# Nanobody substitutions against an antirestriction protein

The target is an antirestriction protein from Gammaproteobacteria.

Target sequence: MSITRKIVEGKSRTGILPRYIGNQFMHFEQMIYGYANHFVEGYQGGFWKFYSLSNEGFYMSLDSDKEFTFANPDNYFSESMDADTMSIIINLYVYNHLAFKYEHQNSVASARFTKLYLHLNDYATEHPNAATIFRAID

Starting nanobody (the binder), numbered sequentially along the chain: QVQLQESGGGLVQPGGSLRLSCAASGFIFRLYAMRWYRQAPGEEREFVAFISRSGSKTNYADSVKGRFTISRDNGKNTLYLQMNSLKPEDTAVYFCVASLYFPVDSWGQGTQVTVSS

Predicted starting complex, target first:
Amino acid sequence: MSITRKIVEGKSRTGILPRYIGNQFMHFEQMIYGYANHFVEGYQGGFWKFYSLSNEGFYMSLDSDKEFTFANPDNYFSESMDADTMSIIINLYVYNHLAFKYEHQNSVASARFTKLYLHLNDYATEHPNAATIFRAID
Amino acid sequence: QVQLQESGGGLVQPGGSLRLSCAASGFIFRLYAMRWYRQAPGEEREFVAFISRSGSKTNYADSVKGRFTISRDNGKNTLYLQMNSLKPEDTAVYFCVASLYFPVDSWGQGTQVTVSS
């Protein structure tokens, strides 16, 4: 069964982060930007689109036609890719981080981030650049 | 809640072997890369070994290459460190750590390894 993606635009953007992410939405957003700054060569900010997924998933995606190098020396990954592929990797990293970090402090938040990870992971298996995504998160 | 429990440490003679285990619970183990670190008295924690979440990628500190082998069993939620040809310099408390690919701040309690004659 195919997972579909819908862009969240205009007035619909207001309130969408709290709806999907919950009370930690400001922390989530700051971590997305922080991870992009840390892992993505040539990233200098920009507009991030919001995508909802038909399986109740969600992710932020940098609105850019440029290619970017995502480099993680910890798992020996360094490859160039489009902005959407890079963005999916960033969201998966952040969801895992927050699921882990909140497990002790706020089990409801931790479970929410785990669910968001699994939903985006399922979408990623159908993505044209799935092989790249799964090498990057290994 | 996240728990990482190391075991298998002990006293061993130089040249001996030990196998450390780290039992993981409270998170989806197969989604996280893992590391071993060690800390000798009065020293900073030192990287020992890395394993990717699938187990397909590994890396070792130069001081342990060829002697130590990191492995994992995702079905048992357990991380291992096989330590061979142990030297007095390997004496330390050994910690397992889940890797978040950003500054690490979630550690196990550690297991003592002592190598002396």

All structures and binding effects here are model predictions, so experiments might show something different.

## Step 1: T58Y + L100P + P103G

In the binder's CDR2, T58 grazes target Y76. In CDR3, L100 packs against target H97, F100 and K101 and makes a backbone hydrogen bond to target Y35, while P103 has no steady contact. If only variants with better predicted binding are worth keeping, does T58Y + L100P + P103G qualify?

Result: It qualifies; predicted binding goes up. This variant becomes the template, the best design so far, on which further substitutions are made. P100 keeps target H97 and F100, Y58 still only grazes, and G103 brushes target H97. The backbone bond to target Y35 passes to binder F102. Moving the rigid proline and adding a flexible glycine may reshape CDR3 favorably, though no substitution can be credited alone.

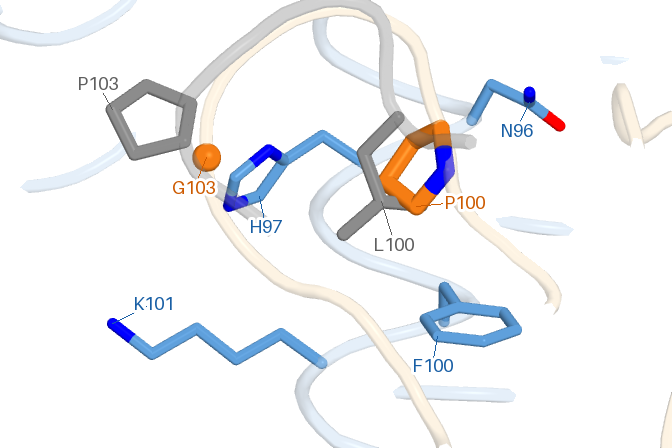
L100P and P103G beside target N96, H97, F100 and K101, with old side chains gray, new ones orange and target residues blue. Only one of the repeated predictions is pictured each time, with dashes for its possible hydrogen bonds; the text follows the consensus of the predictions, so the two can differ.

## Step 2: Y32I + A98I

Binder Y32, in CDR1, hydrogen-bonds to the backbone of target N96 and packs on target N96 and F100. Binder A98, in CDR3, also touches that phenylalanine. Is a gain, a loss or no change predicted from Y32I + A98I?

Result: A large predicted loss, so the template stays. Both isoleucines keep their packing partners, but I32 has no hydroxyl for the hydrogen bond, and binder F27 loses target F100. The branched side chains may crowd this helical surface.

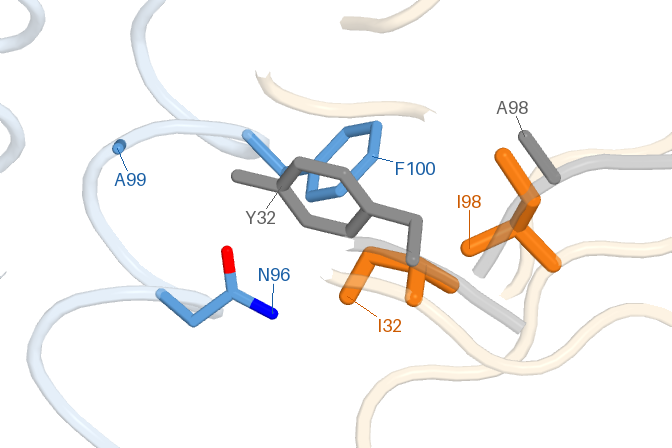
Y32I and A98I beside target N96, A99 and F100.

## Step 3: K57R + P100L + Y101F

Binder K57, in CDR2, hydrogen-bonds to the backbone of target N75 and R135. Binder P100 rests on target H97 and F100. Its neighbor Y101 packs on target D74, N75, Y93 and D138, hydrogen-bonding to the backbone of D138. Can you say whether K57R + P100L + Y101F raises predicted binding?

Result: It doesn't; predicted binding falls sharply. R57 keeps both bonds and L100 the same packing, but F101 loses target D138, and binder F102 loses its backbone bonds to target Y35 and H97. Removing the hydroxyl and the proline probably unsettles CDR3.

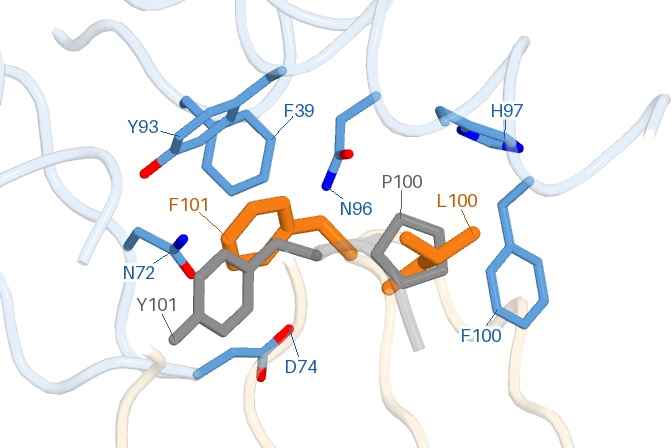
Y101F and P100L beside target F39, N72, D74, Y93, N96, H97 and F100.

## Step 4: R53N + Y58W

Binder R53, in CDR2, hydrogen-bonds to target Y117 and the backbone of I137, and packs on target I137 and D138. Binder Y58 only skims target Y76. Is predicted binding preserved, improved or reduced following R53N + Y58W?

Result: Reduced, in the prediction. N53 bonds to target I137 and D138 but no longer reaches Y117, and W58 makes no steady contact. Asparagine may preserve the polar contacts while covering less surface than arginine.

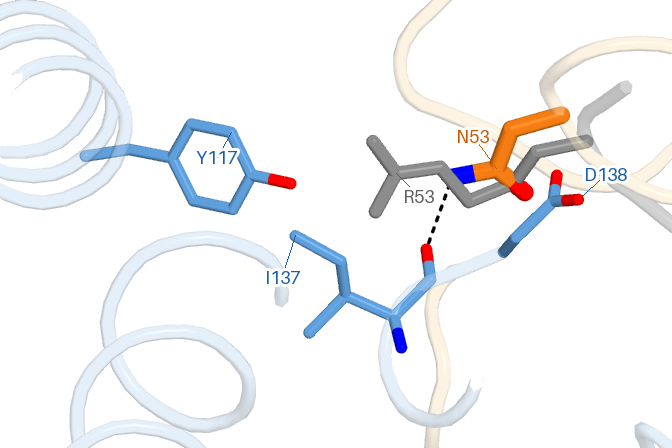
R53N beside target Y117, I137 and D138.

## Step 5: S52K + N59W + F102S

In the binder's CDR2, S52 hydrogen-bonds to target D138 and N59 to target Y76. Binder F102 packs on target Y35, H38 and F39, with backbone bonds to target Y35 and H97. Could you tell me whether S52K + N59W + F102S improves predicted affinity?

Result: No, predicted affinity drops. K52 bonds to the backbone of target N75 instead of D138, W59 packs without a hydrogen bond, and S102 loses target H38 and the Y35 bond. Serine is probably too small for this aromatic patch, though the lost CDR2 bonds may also matter.

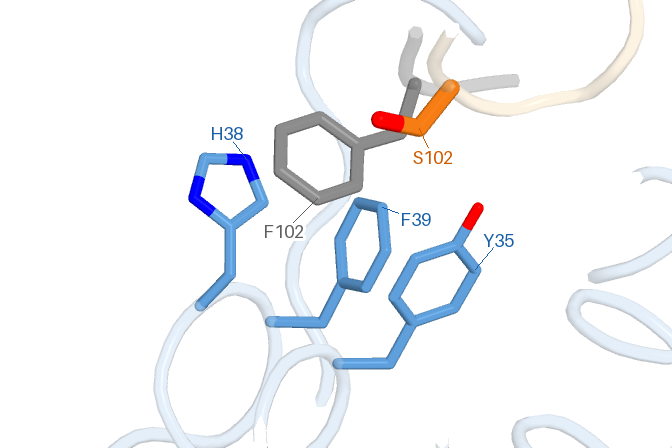
F102S beside target Y35, H38 and F39.

## Step 6: L31N + F102Y

Binder L31, in CDR1, packs on target Y117 and makes a backbone bond to target N96. Binder F102 lies against target Y35, H38 and F39. What does L31N + F102Y do to predicted affinity?

Result: It greatly reduces predicted affinity. Y102 keeps the phenylalanine's contacts and adds a hydrogen bond to target H38, whereas N31 loses the packing on target Y117. The likelier culprit is the polar residue replacing leucine against that ring.

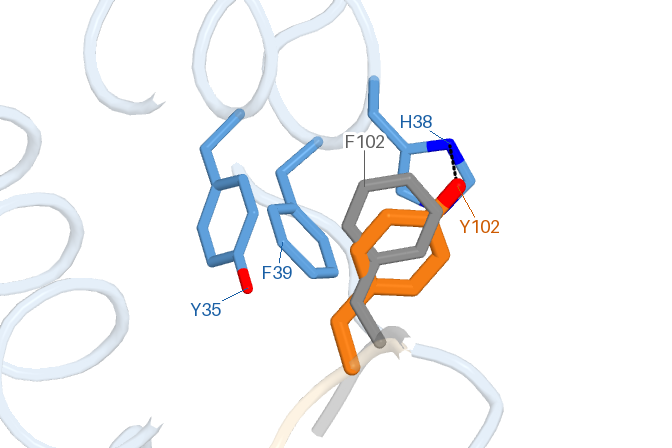
F102Y beside target Y35, H38 and F39.

## Step 7: F50T + R53V

Binder F50, in CDR2, packs on target D74 and N75, while binder R53 spans target Y117, I137 and D138. With a predicted improvement as the bar, does F50T + R53V qualify?

Result: It doesn't; predicted binding goes far down. The binder cannot be placed reliably, so its new contacts are unknown. Losing both an aromatic ring and a long hydrogen-bond donor plausibly leaves CDR2 too little to hold on with.

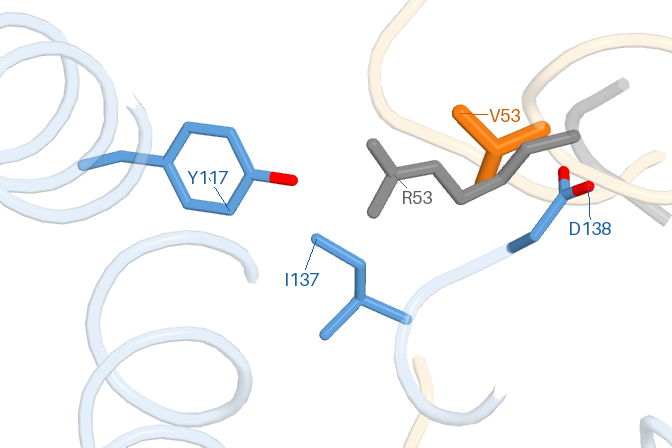
R53V beside target Y117, I137 and D138.

## Step 8: I28F + F50L + Y101F

Binder I28, in CDR1, just brushes target T114. Binder F50 and Y101 both touch target D74 and N75, and Y101 also bonds to the backbone of target D138. Gain, loss or no change in predicted binding from I28F + F50L + Y101F?

Result: A large predicted loss. No trustworthy binding arrangement emerges, so contacts cannot explain it. Y101F is shared with step 3, which hints that the hydroxyl matters without proving it.

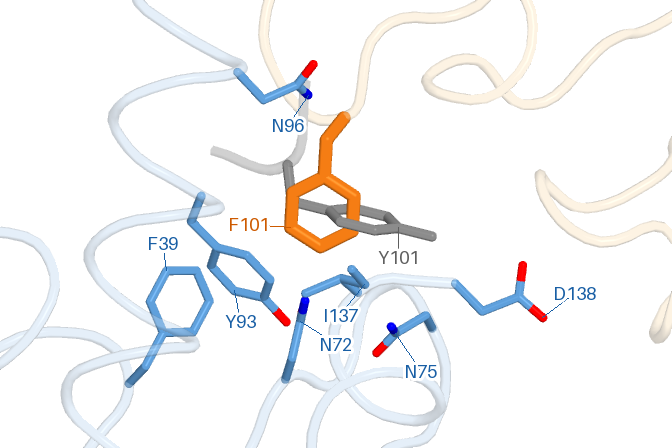
Y101F beside target F39, N72, N75, Y93, N96, I137 and D138.

## Step 9: L31T + Y32W + R53S

Binder L31 and R53 both contact target Y117, and binder Y32 bonds to the backbone of target N96. Does L31T + Y32W + R53S raise predicted binding?

Result: It doesn't; it lowers predicted binding substantially. T31 and W32 hydrogen-bond to the side chain of target N96, and S53 to target D138. However, position 32 loses its bond to the target backbone, S53 loses target Y117 and I137, and binder P100 loses target F100. The new bonds apparently cannot make up for a poorer fit.

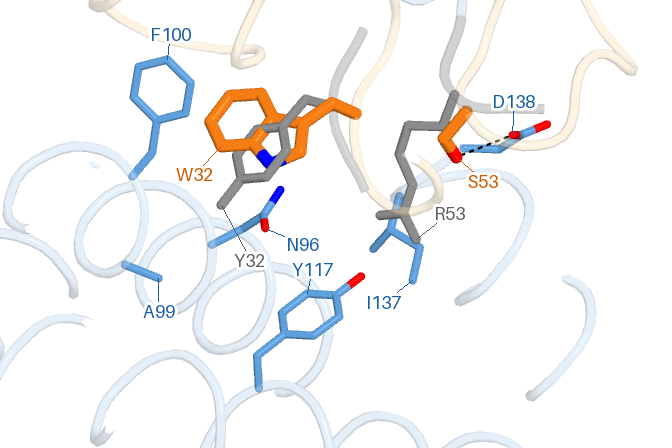
R53S and Y32W beside target N96, A99, F100, Y117, I137 and D138.

## Step 10: Y32F + P100L

Binder Y32 and P100 both pack on target F100; Y32 also holds target N96, and P100 touches target H97. Does Y32F + P100L leave predicted binding preserved, improved or reduced?

Result: Much reduced, according to the prediction. F32 keeps target F100 but loses N96 entirely, suggesting that the hydroxyl anchors the ring. L100 has the same partners as proline, although it may restrain the loop less.

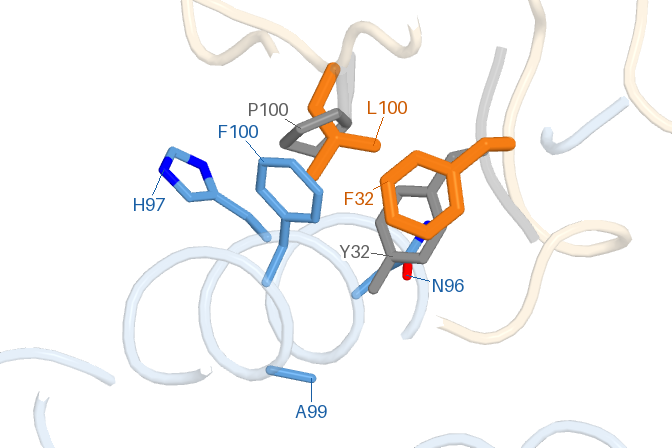
P100L and Y32F beside target N96, H97, A99 and F100.

## Step 11: A33Y + F102H

Binder A33, in CDR1, makes no lasting contact. Binder F102 occupies the patch formed by target Y35, H38 and F39. Would A33Y + F102H improve predicted affinity?

Result: Yes, predicted affinity improves, and this becomes the template. Y33 packs on target N75 and D138, hydrogen-bonding to the side chain of the first and the backbone of the second. H102 keeps the phenylalanine's contacts. Filling unused space with tyrosine is the likelier benefit, though it is not isolated. Binder R35 loses its salt bridge to target D74, so that pairing seems dispensable.

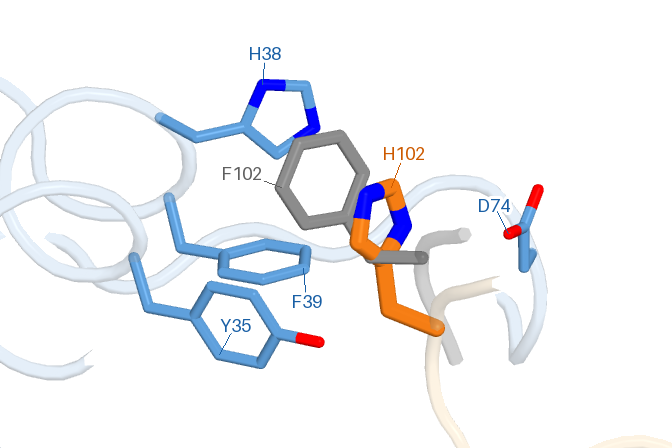
F102H beside target Y35, H38, F39 and D74.

## Step 12: A98H + H102W

Binder A98 sits against target F100. Binder H102 packs on target Y35, H38 and F39, with backbone bonds to target Y35 and H97. How does A98H + H102W affect predicted affinity?

Result: It reduces predicted affinity steeply. Both new residues keep their packing partners, but W102 loses both backbone bonds, and binder Y33 loses its bonds to target N75 and D138. The extra bulk may push the loops out of position.

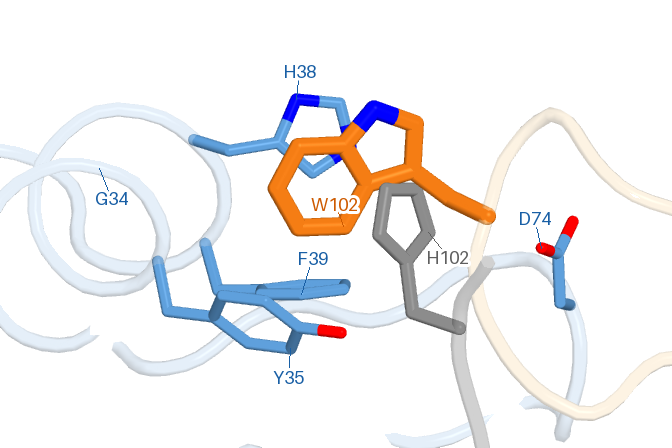
H102W beside target G34, Y35, H38, F39 and D74.

## Step 13: F50T + K57A + P100M

Binder F50 now packs on target Y76, K57 bonds to the backbone of target N75, R135 and D138, and binder P100 lies on target N96, H97 and F100. If only a predicted gain will do, does F50T + K57A + P100M qualify?

Result: It doesn't; predicted binding drops heavily, and the binder's placement is uncertain. Alanine cannot supply lysine's hydrogen bonds, threonine lacks the ring and methionine frees the backbone, so any of them could contribute.

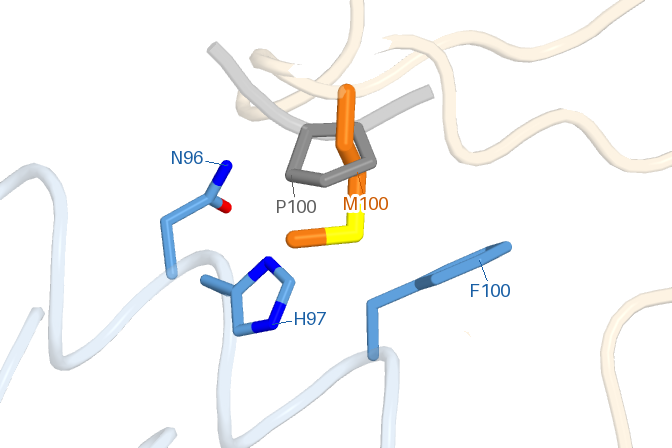
P100M beside target N96, H97 and F100.

## Step 14: Y32D + G103N

Binder Y32 bonds to target N96 and packs on target F100, while binder G103 lightly touches target H97. Is Y32D + G103N predicted to bring a gain, a loss or no change?

Result: A large predicted loss, with no dependable model of the complex. Aspartate puts a short, charged side chain beside a hydrophobic ring, which is probably unfavorable. Giving up glycine may also constrain CDR3.

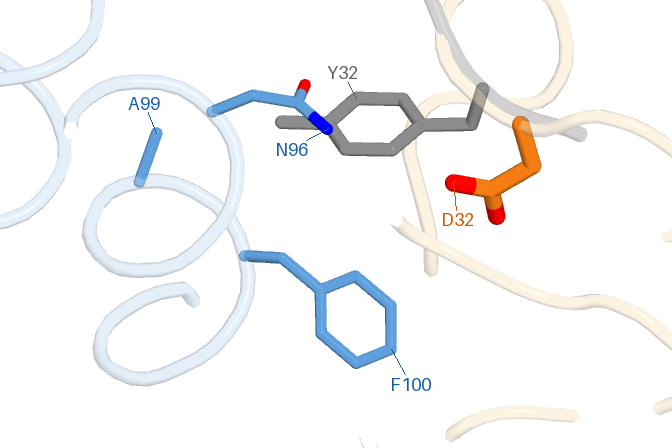
Y32D beside target N96, A99 and F100.

## Step 15: L31R + R35Q

Binder L31 packs on target Y117 and bonds through its backbone to target N96. Binder R35, also in CDR1, now only grazes target D74. Can you say whether L31R + R35Q raises predicted binding?

Result: It doesn't; predicted binding is far lower, and the model finds no convincing placement. A long, charged arginine may suit the leucine's site poorly, but an effect of R35Q cannot be excluded.

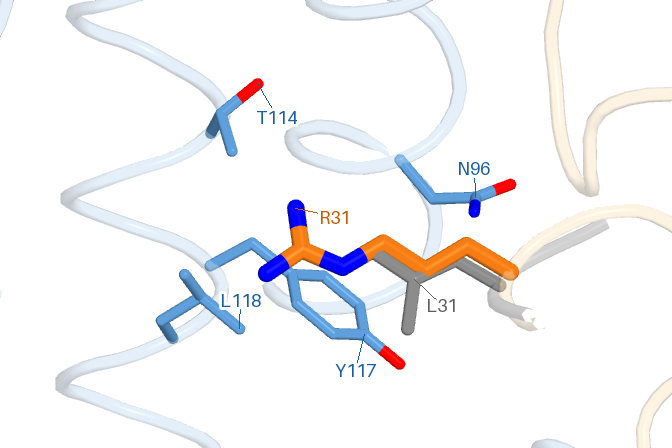
L31R overlaid on the template's pose, beside target N96, T114, Y117 and L118.

## Step 16: H102Y + D105E

Binder H102 rests on target Y35, H38 and F39. Binder D105, in CDR3, makes only glancing contact with target F100. Is predicted binding preserved, improved or reduced by H102Y + D105E?

Result: Improved, in the prediction, making this the new template. Y102 keeps the packing and hydrogen-bonds to target H38, though its backbone bond to target Y35 goes. E105 remains peripheral. Binder V104 gains packing on target H97 and F100, while binder R53 loses its bond to target Y117. Tyrosine plausibly suits this patch of aromatic and polar groups, which strengthens the suspicion of L31N in step 6.

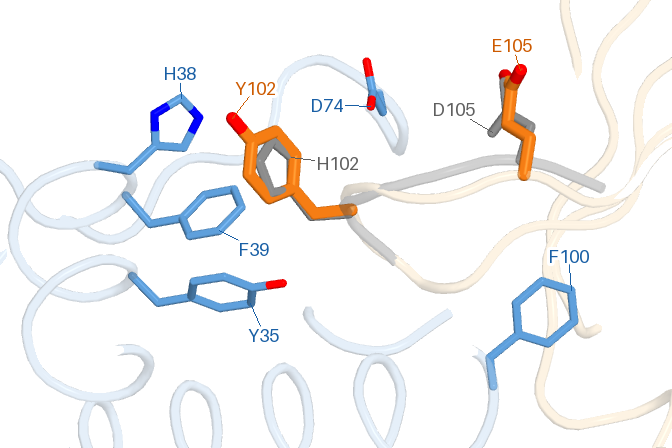
H102Y and D105E beside target Y35, H38, F39, D74 and F100.

## Step 17: I28T + L31V + Y32N

Binder I28 skims target T114 and L118, L31 packs on target Y117, and both L31 and Y32 hydrogen-bond to target N96. Could you tell me whether I28T + L31V + Y32N improves predicted affinity?

Result: No, predicted affinity drops sharply. T28 stays marginal, V31 keeps target Y117 and N32 keeps target F100, but both bonds to target N96 vanish. The shorter side chains probably let CDR1 slip along the helix.

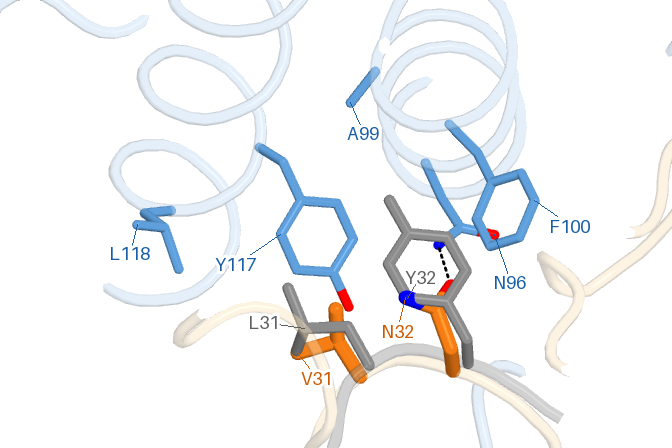
Y32N and L31V beside target N96, A99, F100, Y117 and L118.

## The best design

The step 16 template is the best overall, with a confidently modelled interface and far better predicted binding than the start. It carries A33Y, T58Y, L100P, F102Y, P103G and D105E.

Final sequence: QVQLQESGGGLVQPGGSLRLSCAASGFIFRLYYMRWYRQAPGEEREFVAFISRSGSKYNYADSVKGRFTISRDNGKNTLYLQMNSLKPEDTAVYFCVASPYYGVESWGQGTQVTVSS

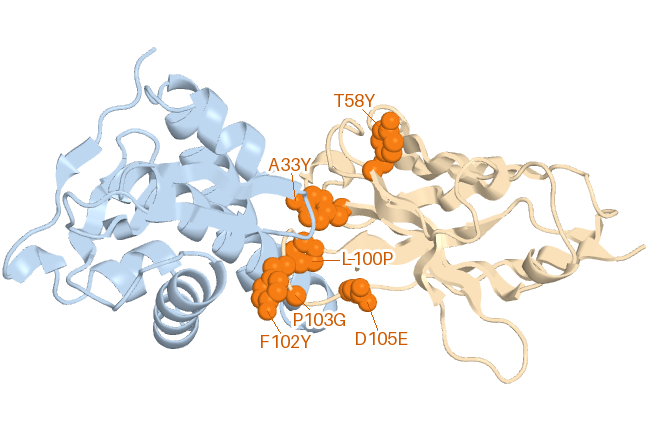
The final complex, with the target pale blue, the binder pale orange and side chains that differ from the start as orange spheres.

## What this target wants from a binder

Because the substitutions come in groups, each preference is an inference. Against the target helix bearing N96, H97 and F100, the predictions favor binder Y32 for its ring and hydroxyl, a small A98, and proline at 100 together with glycine at 103. They favor hydrophobic L31 against target Y117, and Y101 beside target Y93 and N96. The target's Y35, H38 and F39 patch appears to suit a single aromatic ring at binder 102, with tyrosine in the best design.

Around target N75, Y76 and the terminal D138, the predictions favor hydrogen-bonding side chains at binder Y33, S52, R53, S54, S56, K57 and N59, with aromatic F50 packing alongside.

They disfavor variants that replace binder L31 or Y32, remove the Y101 hydroxyl, shrink F50 or R53, enlarge A98, abandon P100, or put serine or tryptophan at 102.